# Antibody Fv substitutions against a 4Fe-4S ferredoxin

The antibody Fv covers a patch of loops and short helices on a 4Fe-4S ferredoxin from a Planctomycetota bacterium. Acidic side chains share this surface with a proline, a tyrosine, valines and exposed backbone groups. All structures and binding changes are computational predictions, not laboratory measurements.

Target sequence: MARLIHDEKLCTGCRTCMMVCAVVNQGAANPKKAALRIVPHMPEPRFSAVVCNQCGHCADVCPNDAIEKRDGVYVINADNCTACYSCVDECPQNAIFTHPDMETPIKCVLCGECVQECPRSALSIAD

Starting Fv: VH: EVQLVESGGDLVKPGGSLKLSCAASRFTFSKHAMSWVRQTPDKRLEWVATISNLAKKKYYPDSVKGRFTISRDNAKNTLYLQMSSLRSEDTAMYYCAREDKGILDYWGQGTSVTVSS VL: DVVMTQTPLSLPVSLGDQASISCRSSQSALRKKGDLLLHWYLQKPGQSPKVLMYKASNRASGVSDRFSGSGSGTDFTLKISRVEAEDLGVYFCSQEKFVRTTFGAGTKLELK

Numbering is sequential along each chain, and binder residues are marked heavy or light. Heavy CDR-H2 meets the target from Asp60 to Asp65, while light CDR-L1 lies around target Tyr85 and Asp89. Each candidate is compared with the parent sequence, the best design so far.

## Light R31K and F98Y

Light Arg31 forms a salt bridge with target Asp89, hydrogen-bonds to the Cys84 backbone and rests against Tyr85. Light Phe98 contacts target Val61. With both replaced, predicted affinity falls. Light Tyr98 adds contact with target Glu90, but light Lys31 keeps only packing against Asp89, suggesting that an amine cannot reproduce the broader guanidinium group's interactions.

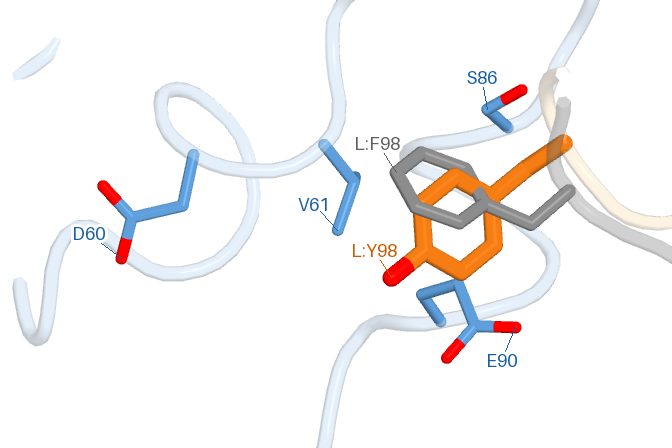
Light F98Y, with the old side chain in gray, the new one in orange, and target Val61 and Glu90 in blue. Each close-up shows one of several predicted models, with close polar atoms joined by dashes; a bond that most other predictions lack is treated as absent in the text.

## Heavy L54R and light R31G

Heavy Leu54 meets target Asp65 through packing and a backbone hydrogen bond, while light Arg31 pairs with target Asp89. The candidate underperforms in silico. No reliable binding pose emerges, so loss of the light-chain salt bridge is only a possible cause.

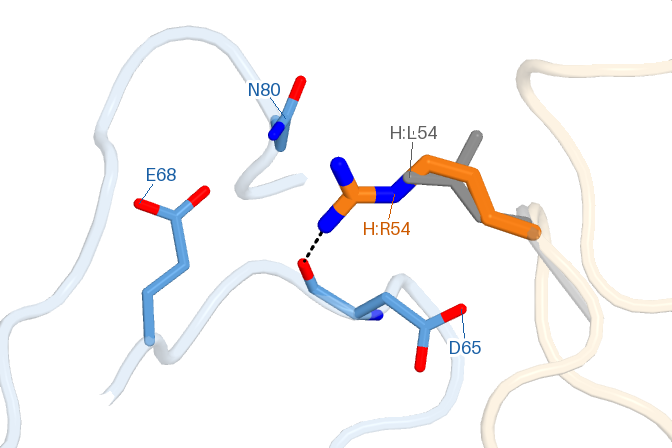
Heavy L54R near target Asp65, Glu68 and Asn80.

## Heavy A33E and light R31L

Heavy Ala33 sits against target Pro63, and light Arg31 spans target Cys84, Tyr85 and Asp89. Predicted affinity decreases sharply. The modelled complex is uncertain, but glutamate may fit poorly against proline, and leucine cannot form a salt bridge.

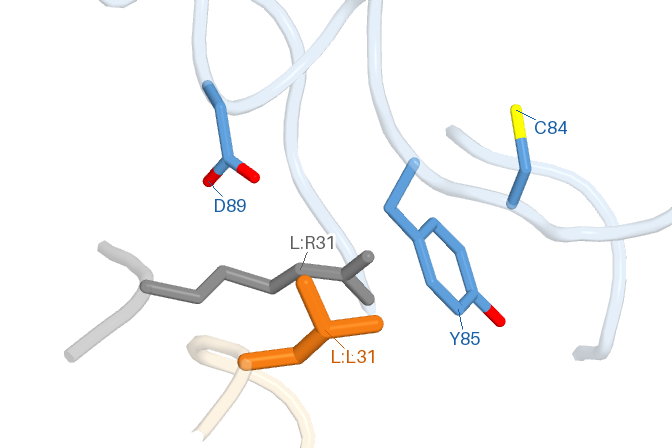
Light R31L beside target Cys84, Tyr85 and Asp89.

## Heavy N53D and Y59F, light R31L

Heavy Asn53 hydrogen-bonds to target Pro63 and Asn64, heavy Tyr59 to the target Asp60 backbone, and light Arg31 to the target Cys84 backbone. This combination underperforms markedly in silico. Its contacts cannot be assigned reliably, although each substitution removes a side-chain hydrogen-bond donor, which could explain the loss.

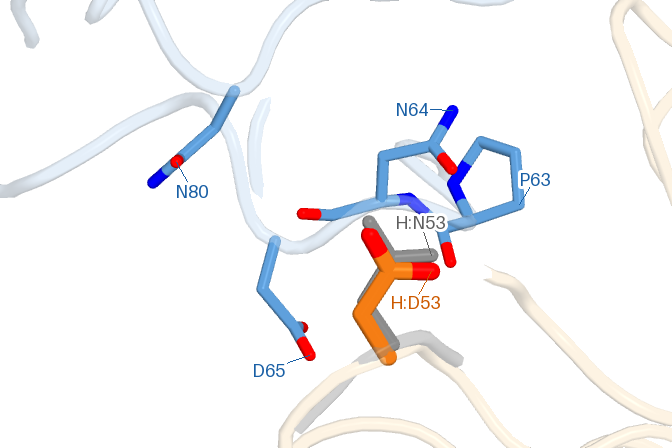
Heavy N53D with target Pro63, Asn64 and Asp65.

## Heavy S52A, K56E and G102V

Heavy Ser52 touches target Pro63 and hydrogen-bonds to Asp65, which heavy Lys56 also contacts. Heavy Gly102 grazes target Cys84. Predicted affinity falls steeply, and the starting Fv remains the parent sequence. No dependable pose results, but removing a hydroxyl and adding negative charge beside target Asp65 are plausible liabilities.

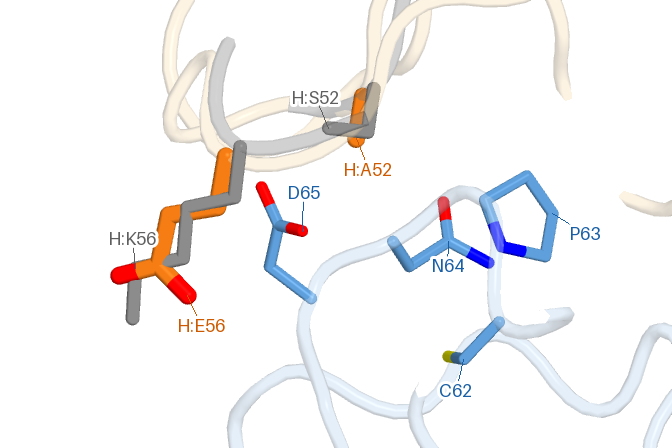
Heavy S52A and K56E near target Pro63 and Asp65.

## Heavy L54Y

Heavy Leu54 lies against target Asp65 and bonds to it through its own backbone. With tyrosine here, predicted affinity rises, and the substitution is carried forward. Heavy Tyr54 makes the same contacts, so these do not explain the gain, though the ring may cover the surface better.

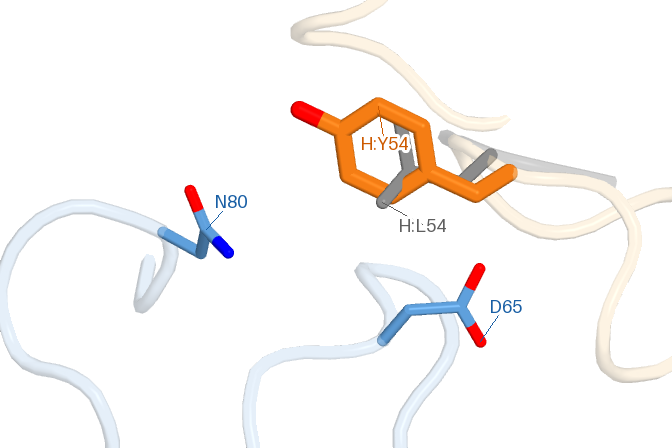
Heavy L54Y beside target Asp65 and Asn80.

## Heavy D100Y and G102N

In CDR-H3, heavy Asp100 has no consistent target contact and heavy Gly102 only brushes target Cys84. The candidate outperforms the parent sequence in silico and replaces it. Heavy Tyr100 reaches target Thr82, while heavy Asn102 contacts target Cys84 and hydrogen-bonds to Ser86. Light Arg31 also gains a bond to the target Tyr85 backbone. The new contacts and reduced negative charge may both contribute.

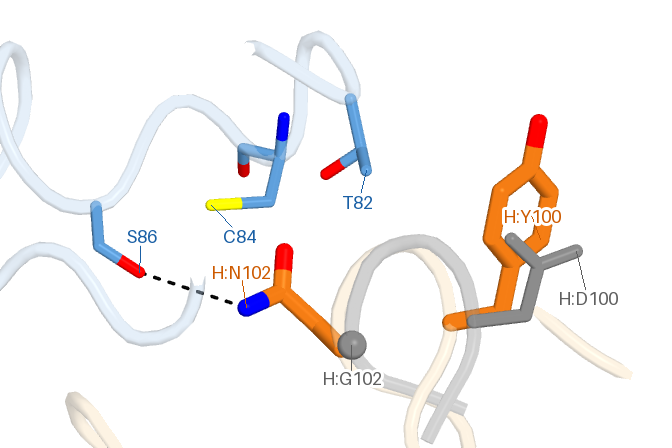
Heavy D100Y and G102N with target Thr82, Cys84 and Ser86.

## Light K33V and E96Q

Light Lys33 touches target Tyr85 and Thr98, whereas light Glu96 in CDR-L3 has no stable target partner. Predicted affinity increases, and both substitutions are kept. Light Val33 nestles against target Tyr85 and Val88, and heavy Tyr59 gains packing against target Asp60. Valine probably suits its nonpolar neighbors, although light Gln96, still without steady contact, might help by removing a charge.

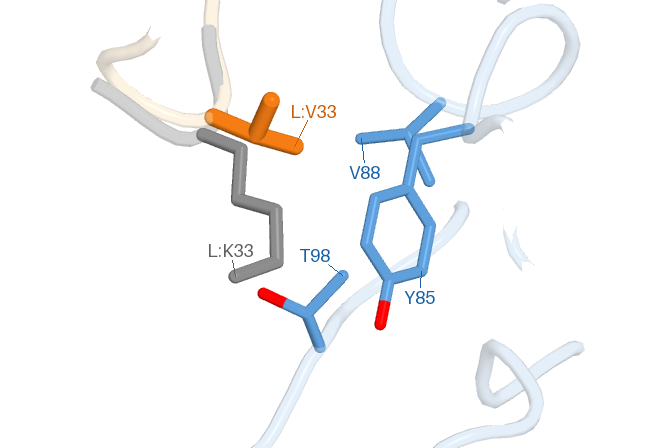
Light K33V among target Tyr85, Val88 and Thr98.

## Heavy S52N and light F98Y

Heavy Ser52 engages target Pro63 and Asp65, and light Phe98 rests on target Val61. The pair underperforms in silico. Heavy Asn52 adds a hydrogen bond to the target Cys62 backbone and light Tyr98 reaches target Glu90, but heavy Tyr59 loses its packing against target Asp60. The larger side chains may shift the fit unfavorably.

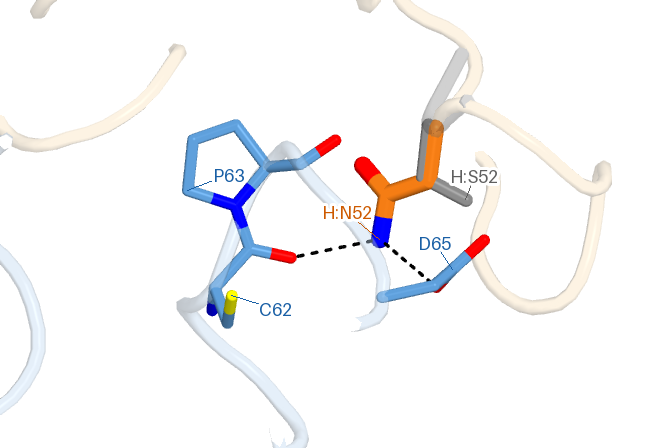
Heavy S52N beside target Cys62, Pro63 and Asp65.

## Heavy N53R and Y100W, light R31S

Heavy Asn53 bonds to target Pro63, Asn64 and Asp65, and heavy Tyr100 now only skims target Thr82. Light Arg31 contacts target Cys84, Tyr85 and Asp89. Predicted affinity is essentially unchanged, and the parent sequence stays. Heavy Arg53 extends to target Asn80 and heavy Trp100 settles against target Thr82, while light Ser31 scarcely reaches target Asp89. Heavy-chain gains may offset light-chain losses.

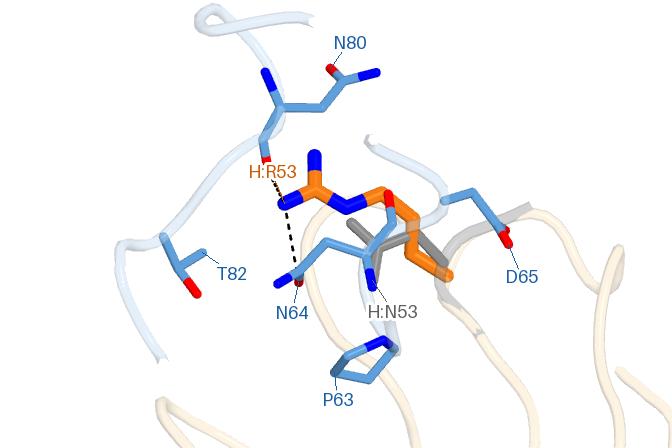
Heavy N53R with target Pro63, Asn64 and Asn80.

## Heavy S52G and Y100W

Heavy Ser52 hydrogen-bonds to target Asp65 beside Pro63, and heavy Tyr100 lightly touches target Thr82. A large decrease in predicted affinity follows. Heavy Trp100 again meets target Thr82, but heavy Gly52 makes little contact, and heavy Asn53 loses its backbone bond to target Pro63. New bonds form nearby, suggesting that glycine lets CDR-H2 relax into a less favorable arrangement.

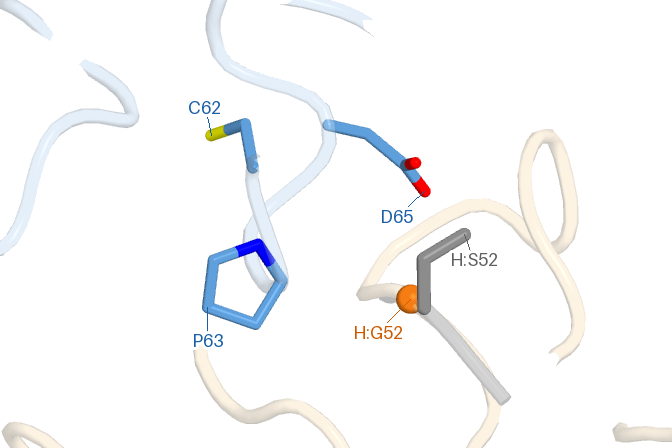
Heavy S52G near target Cys62, Pro63 and Asp65.

## Heavy S52R

Heavy Ser52, against target Pro63 and Asp65, is here replaced alone. The candidate underperforms by a wide margin in silico. Heavy Arg52 forms a salt bridge with target Asp65 and bonds to the Ala59, Asp60 and Cys62 backbones. However, target Pro63 loses its packing with heavy Ala33 and its backbone bond with heavy Asn53. Arginine's bulk probably disrupts the close fit despite its complementary charge.

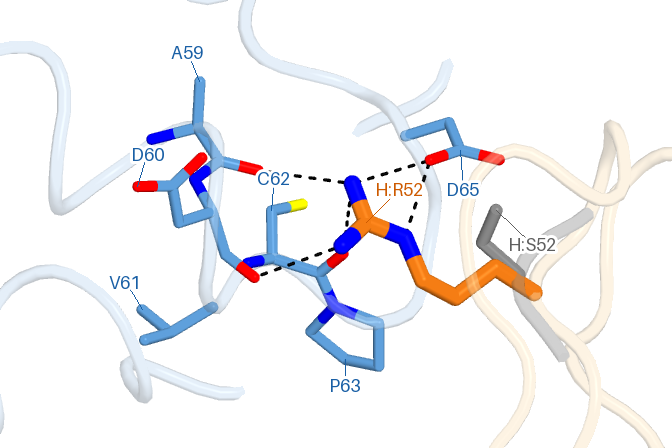
Heavy S52R with target Ala59, Asp60, Cys62, Pro63 and Asp65.

## Heavy E99G, light L36Y and L37S

Heavy Glu99 in CDR-H3 and light Leu36 and Leu37 in CDR-L1 make no persistent target contact. Predicted affinity rises, and this candidate becomes the parent sequence. The replacements also lack steady contacts, but heavy Lys101 now meets target Cys84 and light Phe98 meets target Glu90. The benefit seems indirect, perhaps through loop shape or reduced charge repulsion.

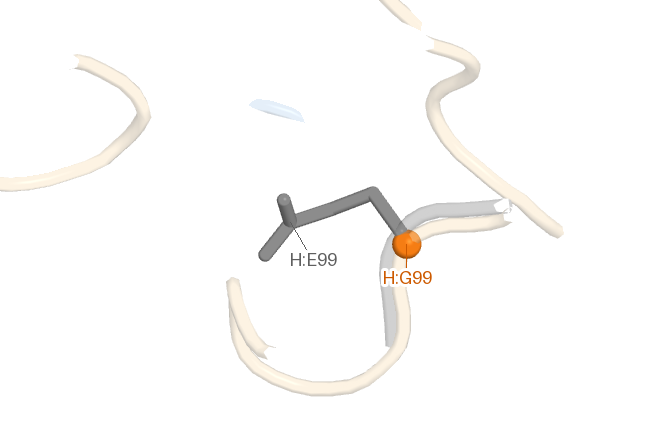
Heavy E99G, with no target residue close enough to be drawn.

## Heavy K31G and Y59D

Heavy Lys31 in CDR-H1 grazes target Asn64, while heavy Tyr59 lies against target Asp60 and bonds to its backbone. Predicted affinity falls substantially. Heavy Gly31 remains marginal and heavy Asp59 disengages. The salt bridges from heavy Lys57 to target Asp60 and light Arg31 to target Asp89 disappear. Repulsion between the new aspartate and target Asp60 is a likely contributor.

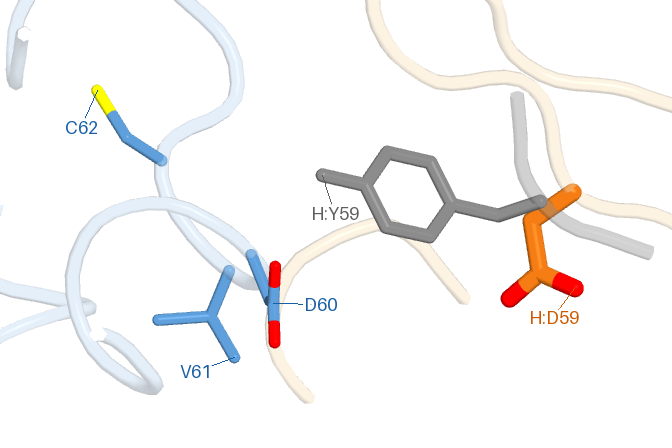
Heavy Y59D near target Asp60, Val61 and Cys62.

## Heavy S52N and N102I

Heavy Ser52 and Asn102 hydrogen-bond to target Asp65 and Ser86, respectively. In silico, the candidate strongly underperforms. Heavy Asn52 retains its bond, but heavy Ile102 cannot. Heavy Asn53 also loses its bond to target Asp65, and light Arg31 its salt bridge. Crowding in CDR-H2 may compound the lost polar contact in CDR-H3.

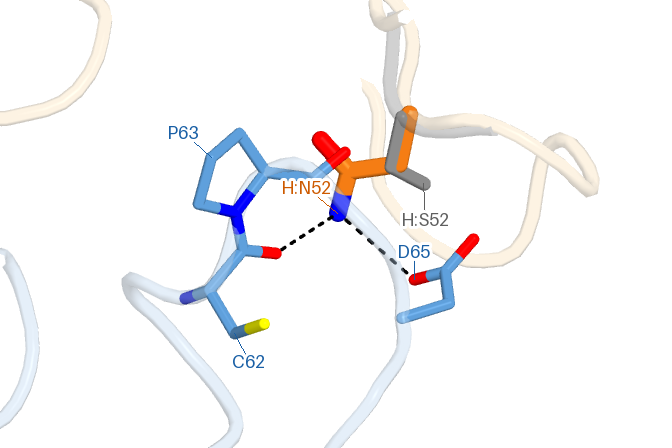
Heavy S52N with target Cys62, Pro63 and Asp65.

## Heavy Y59R and light K32H

Heavy Tyr59 contacts target Asp60, and light Lys32 hydrogen-bonds to target Asp89, Cys91 and Asn94. Predicted affinity decreases greatly, leaving the parent sequence in place. Heavy Arg59 keeps the bond to the target Asp60 backbone but not the packing. Light His32 holds only target Asp89, and light Arg31 loses its salt bridge. Histidine probably lacks lysine's reach, though either substitution could drive the decline.

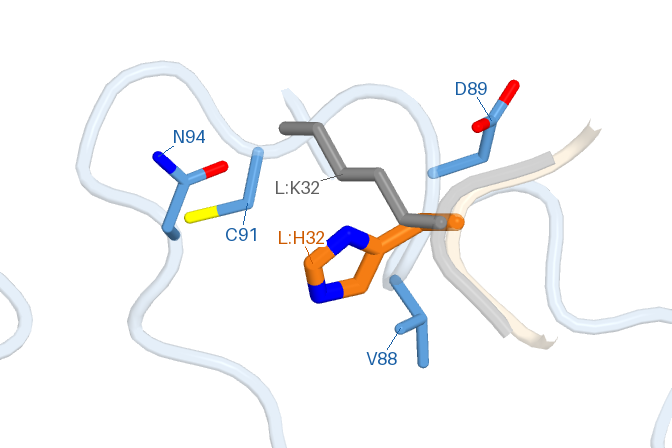
Light K32H beside target Asp89, Cys91 and Asn94.

## Heavy L54Y, E99G, D100Y and G102N with light K33V, L36Y, L37S and E96Q

The best design overall carries these eight substitutions and far outperforms the starting Fv in silico.

Final Fv: VH: EVQLVESGGDLVKPGGSLKLSCAASRFTFSKHAMSWVRQTPDKRLEWVATISNYAKKKYYPDSVKGRFTISRDNAKNTLYLQMSSLRSEDTAMYYCARGYKNILDYWGQGTSVTVSS VL: DVVMTQTPLSLPVSLGDQASISCRSSQSALRKVGDYSLHWYLQKPGQSPKVLMYKASNRASGVSDRFSGSGSGTDFTLKISRVEAEDLGVYFCSQQKFVRTTFGAGTKLELK

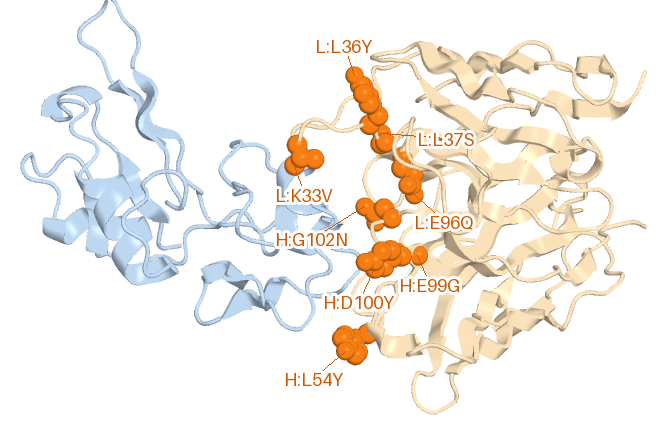
The final complex, with the target in pale blue, the binder in pale orange and side chains that differ from the start as orange spheres.

The predictions favor a close fit around target Pro63 and Asp65: small side chains at heavy Ala33 and Ser52, backbone bonding from heavy Asn53, and tyrosine over leucine at heavy position 54. Heavy Lys57 and Tyr59 supply charge, packing and a hydrogen bond at target Asp60. Around target Asp89, long basic donors at light Arg31 and Lys32 are favored, although serine at light position 31 is tolerated in one combination. Nonpolar light Val33 suits target Tyr85 and Val88, light Phe98 covers target Val61, and polar heavy Asn102 suits target Ser86.

The predictions argue against enlarging heavy Ser52 or removing its hydroxyl, stripping hydrogen-bond donors, and adding acidic residues opposite this acidic surface. Most of these preferences are inferred from combined substitutions, since only heavy L54Y and S52R are tested alone. New contacts appear most useful when the existing fit survives.